Reading the interface of a minibinder against RimI

The target is the ribosomal protein S18 acetylase RimI from Actinopolymorpha, possibly one domain of it: MRVVIHVRRYQASDRPQIRTLHDRVWPPWHKGPEPPGWFTDLERIEECYLAFWVAVEERDGSEVLVGMVGADLPGADVPPHLVEGRAKLAHLSRMRIAPECRRQGVGARLCGTLVDWAAANELEAVVTNTPSNNPPARSLYRKVGFTEVGTTVVGPAELMWFDLPFQGGVRTL

The starting binder has 81 residues: MSFFYGIPFNEELVKVIDLIVKQVLAIVDEKEAIKYLKVRIEKLQEQIDYMKEEGAPEHLIKSVEEQKRLLEEKLKEVEAQ

Co-folded model of the target and the binder:
Amino acid sequence: MRVVIHVRRYQASDRPQIRTLHDRVWPPWHKGPEPPGWFTDLERIEECYLAFWVAVEERDGSEVLVGMVGADLPGADVPPHLVEGRAKLAHLSRMRIAPECRRQGVGARLCGTLVDWAAANELEAVVTNTPSNNPPARSLYRKVGFTEVGTTVVGPAELMWFDLPFQGGVRTL
Amino acid sequence: MSFFYGIPFNEELVKVIDLIVKQVLAIVDEKEAIKYLKVRIEKLQEQIDYMKEEGAPEHLIKSVEEQKRLLEEKLKEVEAQ
């Protein structure tokens, strides 16, 4: 049986399933409960994000949420060279994919939708990051057209930063 | 916000914060920018509270406190216009 998945804008009714998906893919190596305040943005998506999307699977008249991604503004941890000389940036964050739906192009579709939105809204670039030791995420971002542009160190983690600049509202790649 | 990964505060803190505020004002109108900045400040306070509860190194806590202070200064400047 082939599963039909589509990408659409977040709606407030999606919040319970967003929480469920986040809990399913929260890294199991983090011992103890989720730290207070770390992911409260997922309770306040309308206030925290410029745009937010979900990937859903239709089942018997209901939607099952299998992916998410958000566009927000860069944080203070962004490398300065990605921000200098640019007035309008989006930061791709909160990429989550249900394990059973991985390697089916869901991540690429979510990223592509976010990137198309950024271009249509005349942003100058999209930036994102992932741990340097996360080959699947790095491969996904390269396939979507991001370029690796350097690393930062945050506590015990090294983050690889990615840049996808636009030229006249279209991707340069 | 990516506190989970640990967030470095680079040597150009003031410059980066200033650039981020300018980007908010370029993307959304002033009322929306004020709302967005207030939410960001709340999130930084939550991060500070967590770091103190967990006993994070003082210099890292001070870094986040300084980020919050700078955003508060910028918010006041925006509100005064």

The binder's first helix lies along the target's L73 to L89 stretch, its second helix meets target T40, R44 and L73, and its N-terminal loop rests on target W38. All structures and binding outcomes here are computed, and none comes from an assay. Each trial alters the parent sequence, meaning the best design so far, and is compared with it. Changes always name binder residues.

What is the expected binding outcome of Q47->F? Prediction: Probably diminished binding. The glutamine, in the second helix, has no lasting contact with the target, and the phenylalanine variant cannot be placed with confidence. The contacts offer no explanation, and the parent stays.

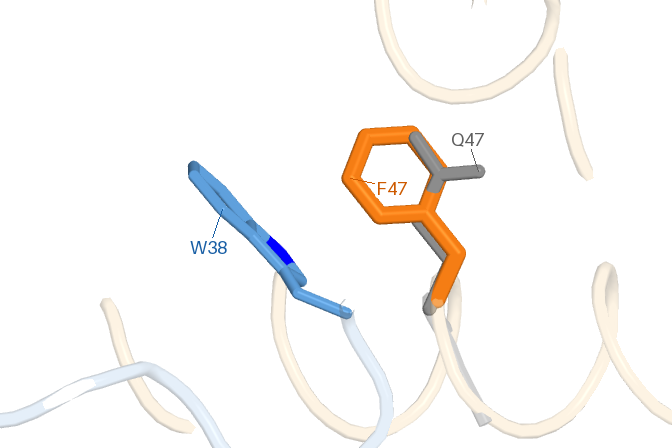
Q47->F near target W38, with the old side chain gray, the new one orange and target residues blue. Each close-up shows one of several predicted models, with close polar atoms joined by dashes; a bond that most other predictions lack is treated as absent in the text.

How would you describe the binding consequence of I20->V? Prediction: A decline. In the first helix, I20 lies against target G75. Glycine has no side chain to offer, so the shorter valine may fail to reach its backbone. The variant's placement is uncertain, and I20 stays.

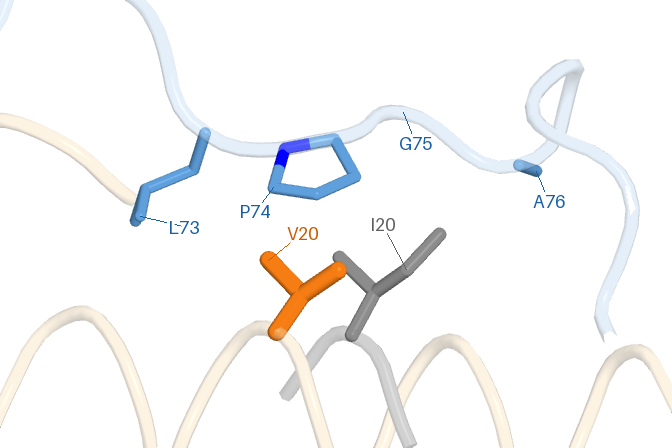
I20->V beside target L73, P74, G75 and A76.

Do F4->R and E46->H together weaken the interaction? Prediction: Yes, they weaken it. Binder F4 rests against target W38, and binder E46, in the second helix, hydrogen-bonds to target T40. Losing the aromatic pairing could be costly, but the variant has no reliable binding position and neither change is tested alone. Both are dropped.

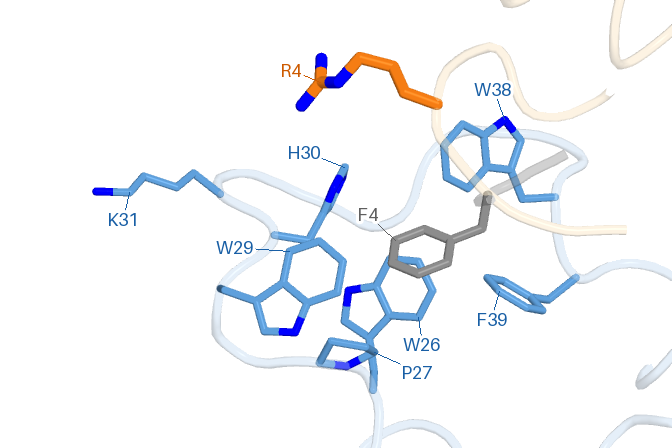
F4->R, overlaid on the earlier pose, among target residues including W26, W29, W38 and F39.

What is the expected outcome of K15->N with E42->W? Prediction: Probably diminished binding. Binder K15 in the first helix forms a salt bridge with target E84, and binder E42 in the second forms one with target R44. Neutral replacements cannot keep these charge pairs, which may be why no dependable complex emerges. The parent stays.

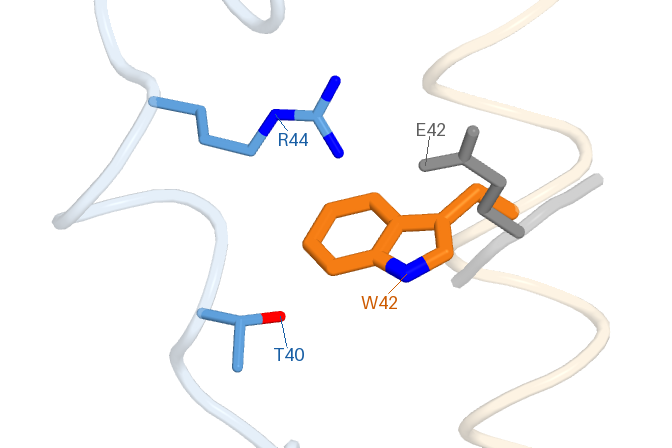
E42->W beside target T40 and R44.

In brief, what is the binding consequence of G6->W, Q23->I and K43->Y? Prediction: A decline. In the parent, loop residue G6 makes no steady contact, Q23 in the first helix lies against target A87 and L89, and K43 in the second hydrogen-bonds to target T40. The variant's position is uncertain and the cause cannot be singled out, so none is kept.

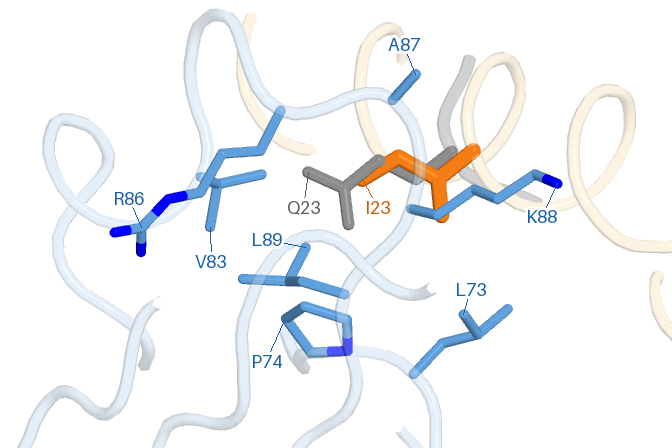
Q23->I near target L73, V83 and R86 through L89.

Do L19->M and V39->K weaken the interaction? Prediction: Yes, greatly. L19 in the first helix contacts target V83 and E84, while V39 in the second only grazes target R44, E47 and C48. Both branched hydrophobic side chains become more flexible, and one gains a charge. Either could matter, but the complex is too uncertain to say, and both are discarded.

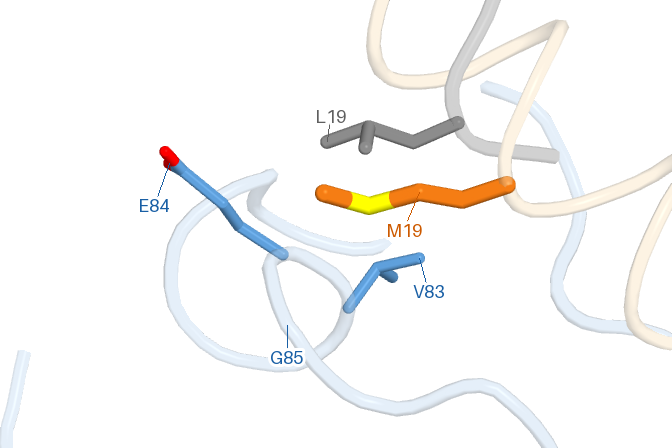
L19->M beside target V83, E84 and G85.

What is the expected binding outcome of E46->M? Prediction: Probably improved binding. The glutamate's hydrogen bond to target T40 gives way to methionine nestling against target G37 and T40, suggesting that a flexible nonpolar side chain suits this spot. Binder Q23 and K43 also gain hydrogen bonds to the backbone of target R86 and W38, respectively, although K43 now comes near the like-charged target R94. This variant becomes the parent.

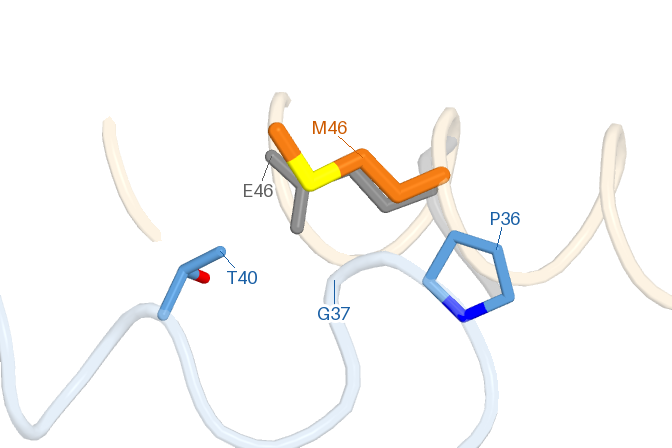
E46->M beside target P36, G37 and T40.

How would you sum up the binding consequence of V39->F with R40->Q? Prediction: Essentially none. Valine touches target E47 and C48, whereas phenylalanine spreads over target T40, D41, R44 and C48. However, glutamine loses the arginine's hydrogen bond to the backbone of target L73, and binder K43 loses its bonds to target W38 and D41. Gains and losses may cancel, and the parent stays.

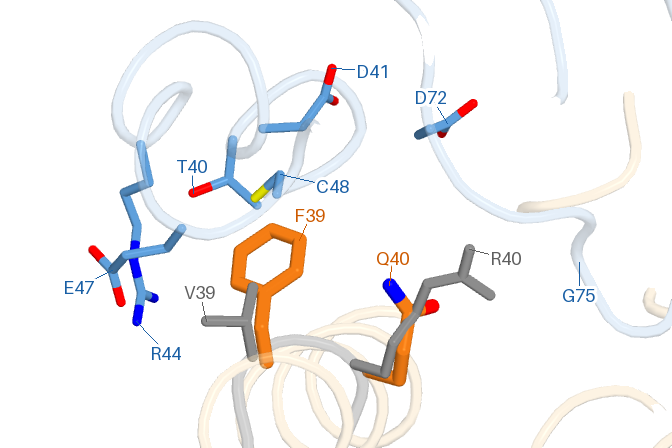
V39->F and R40->Q near target T40, D41, R44, E47, C48, D72 and G75.

Do K15->R and E32->D weaken the interaction? Prediction: No, it tightens. Arginine keeps the salt bridge to target E84, and position 32 in the second helix has no steady contact with either side chain. Arginine's broad charged group may pair better with the glutamate, but the contacts do not show which change helps. Both are carried forward.

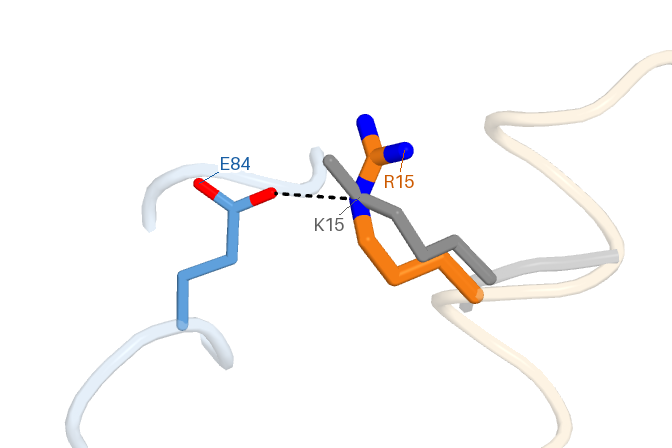
K15->R beside target E84.

What is the expected binding outcome of V24->A? Prediction: Probably improved binding. Valine in the first helix presses against target L73, which alanine only brushes. Elsewhere, binder I7 gains contact with target A76 and binder S2 leaves target V154. The smaller side chain may let this particular parent settle differently, though that is only an inference. A24 is carried forward.

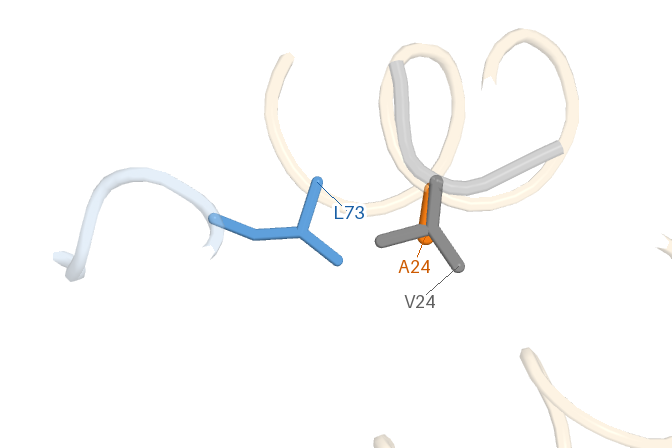
V24->A beside target L73.

In brief, what is the binding consequence of I34->K? Prediction: A steep decline. Neither side chain at this second-helix position has a lasting target contact. Yet binder F3 loses target P35, and binder I7 and L13 lose target A76, while M46 gains target T40. The isoleucine may support the binder's own fold, so that a charge here disturbs the interface indirectly. I34 stays.

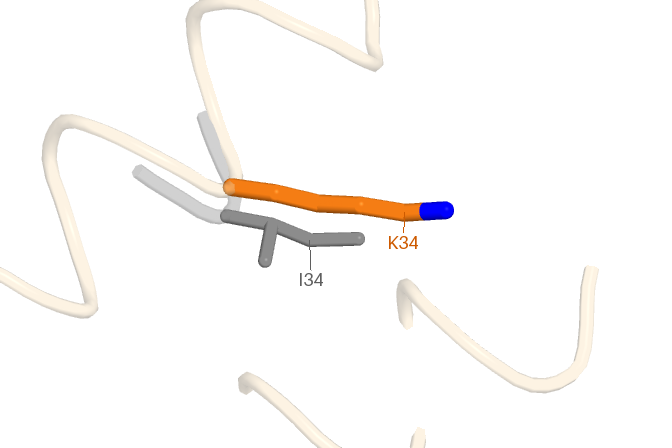
I34->K, with no target residue close enough to be drawn.

Do Q47->F, L70->K and L71->V together weaken the interaction? Prediction: No, it tightens. The binder shifts, and F47 reaches the small nonpolar target A76, while positions 70 and 71 in the third helix remain out of contact. Binder Y5, I17 and L19 gain target W38, A76 and P80, respectively, as F3 leaves target P35 and W38 and Y5 leaves target G155. Q47->F alone fared worse in the starting binder, so its value seems to depend on context. All three enter the parent.

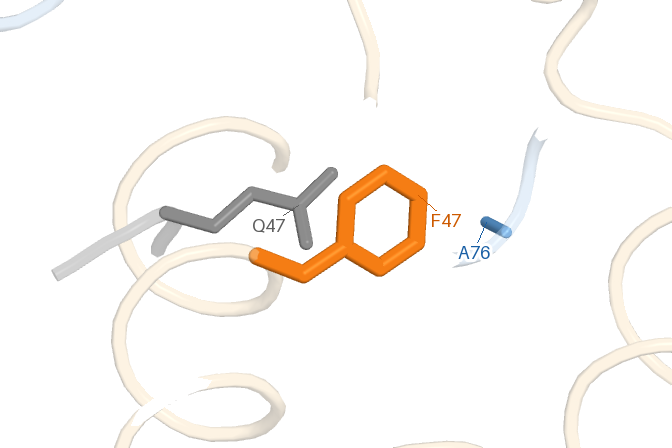
Q47->F beside target A76, with the old binder overlaid on the new pose.

What is the expected outcome of I27->M with D32->E? Prediction: Probably unchanged binding. In the loop after the first helix, methionine touches target K88 where isoleucine touched target A87. Binder D32 by now forms a salt bridge with target K88, and glutamate preserves it, so either acid seems to serve. New contacts from binder S2 and F3 bring no net gain, and the parent stays.

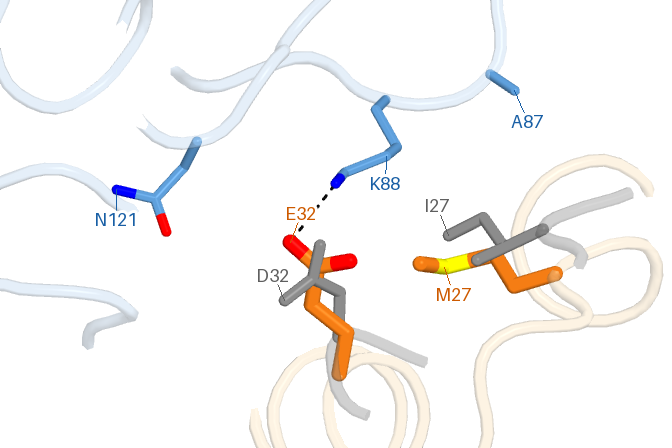
I27->M and D32->E near target A87, K88 and N121.

How would you describe the binding consequence of Q23->P with V39->M? Prediction: A severe decline. Binder Q23 now hydrogen-bonds to the backbone of target V83, R86 and A87, and binder V39 fits against target C48, Y49, L50 and L73. Proline cannot donate those bonds and tends to break helices, making it a plausible cause, though methionine may contribute. The variant finds no convincing position and is dropped.

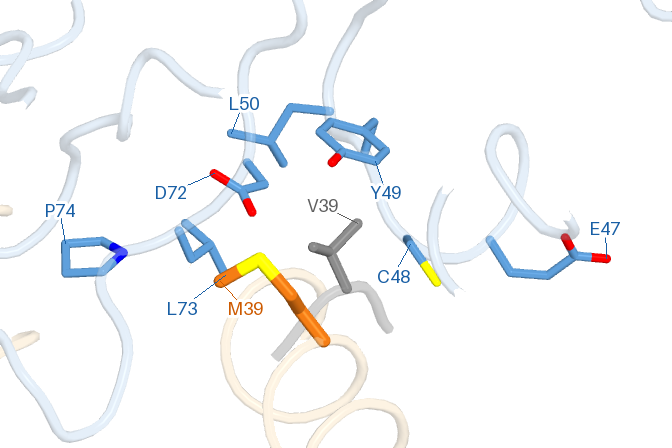
V39->M, overlaid on the earlier pose, near target E47 through L50 and D72 through P74.

Do F3->Y and K35->R weaken the interaction? Prediction: No, it is essentially unaffected. Either aromatic side chain at loop position 3 only skims target D77. In the second helix, arginine retains the lysine's hydrogen bond to the backbone of target E46 and adds one to that of target Y49, but gives up contact with target L50. These conservative changes look like an even trade, and the parent stays.

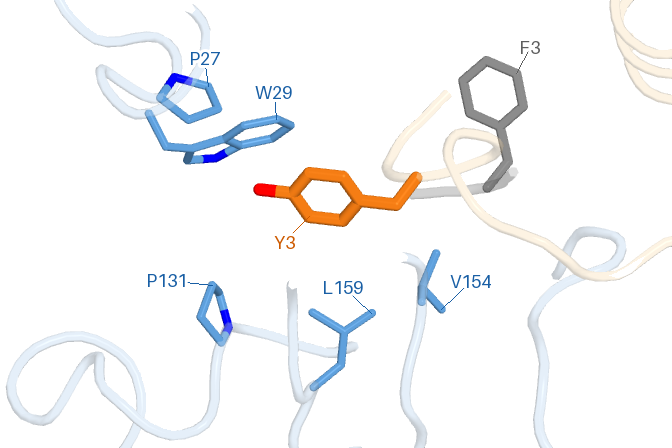
F3->Y with target P27, W29, P131, V154 and L159, the old binder overlaid on the new pose.

What is the expected outcome of A24->V with S63->I? Prediction: Probably improved binding. A24 now has no steady contact, and valine restores a light touch on target L73. Position 63, in the third helix, stays out of contact. Binder Q23 gains side-chain contact with target V83 and a hydrogen bond to the backbone of target L89, while binder I17 leaves target A76. Valine may suit the shifted binder better than the earlier one, or I63 may act indirectly. Both are kept.

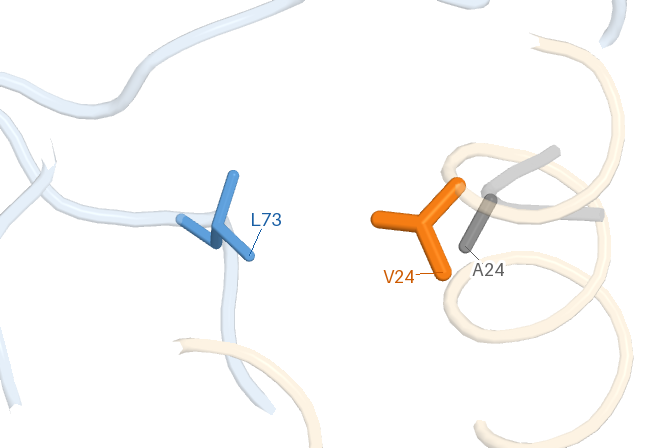
A24->V beside target L73.

In brief, what is the binding consequence of F3->L with V24->L? Prediction: A sharp decline. L3 loses the phenylalanine's contact with target D77, while L24 presses more fully against target L73. The binder shifts, with Y5 reaching target V154 and G155, but L19 loses target P80, and Q23 loses target V83 and its hydrogen bond to target A87. Extra bulk at 24 may displace the first helix, although the changes are not separated. Neither is kept.

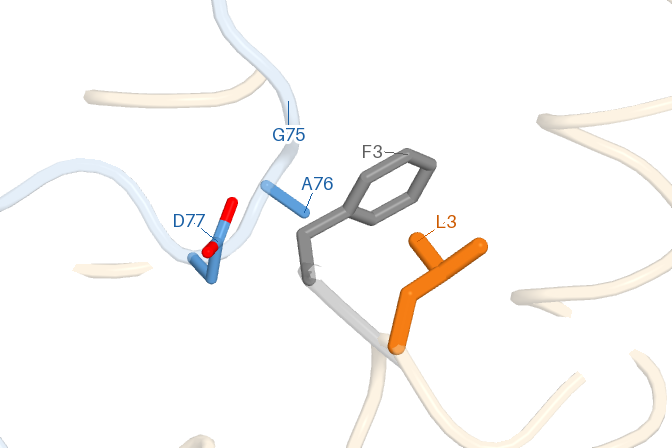
F3->L near target G75, A76 and D77.

The best design overall comes from the trial of A24->V with S63->I. It carries K15->R, E32->D, E46->M, Q47->F, S63->I, L70->K and L71->V, has a confidently modelled interface, and is predicted to bind far better than the start. Its sequence is: MSFFYGIPFNEELVRVIDLIVKQVLAIVDEKDAIKYLKVRIEKLQMFIDYMKEEGAPEHLIKIVEEQKRKVEEKLKEVEAQ

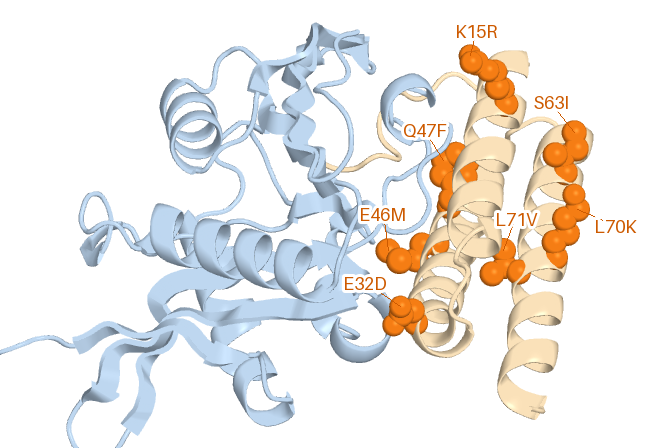
The final complex, with the target pale blue, the binder pale orange and side chains that differ from the start as orange spheres.

So what does this target want? The predictions favor hydrophobic binder side chains along its L73 to P80 stretch: I20 against target G75, L19 against target P80, and I7, V16 and F47 around target A76, with F47 favored only alongside other changes. Binder Y36 and V39 cover target L50 and L73, Y5 meets target W38, and methionine is preferred to glutamate at binder position 46.

Around that surface, the predictions favor polar partners. Binder Q23 hydrogen-bonds to the backbone of target A87 and L89, and binder K35 and R40 to that of target E46 and P74. Acids at binder positions 32 and 42 pair with target K88 and R44, and binder K43 pairs with target D72. A positive side chain at binder position 15 is also favored, although its bridge to target E84 is not evident in the final model.

The predictions argue against shortening binder I20 or placing lysine at binder position 34. With less certainty, since these changes came in combinations, they discourage removing the charges at 15 and 42, replacing Q23, putting lysine or methionine at 39, and going larger than valine at 24.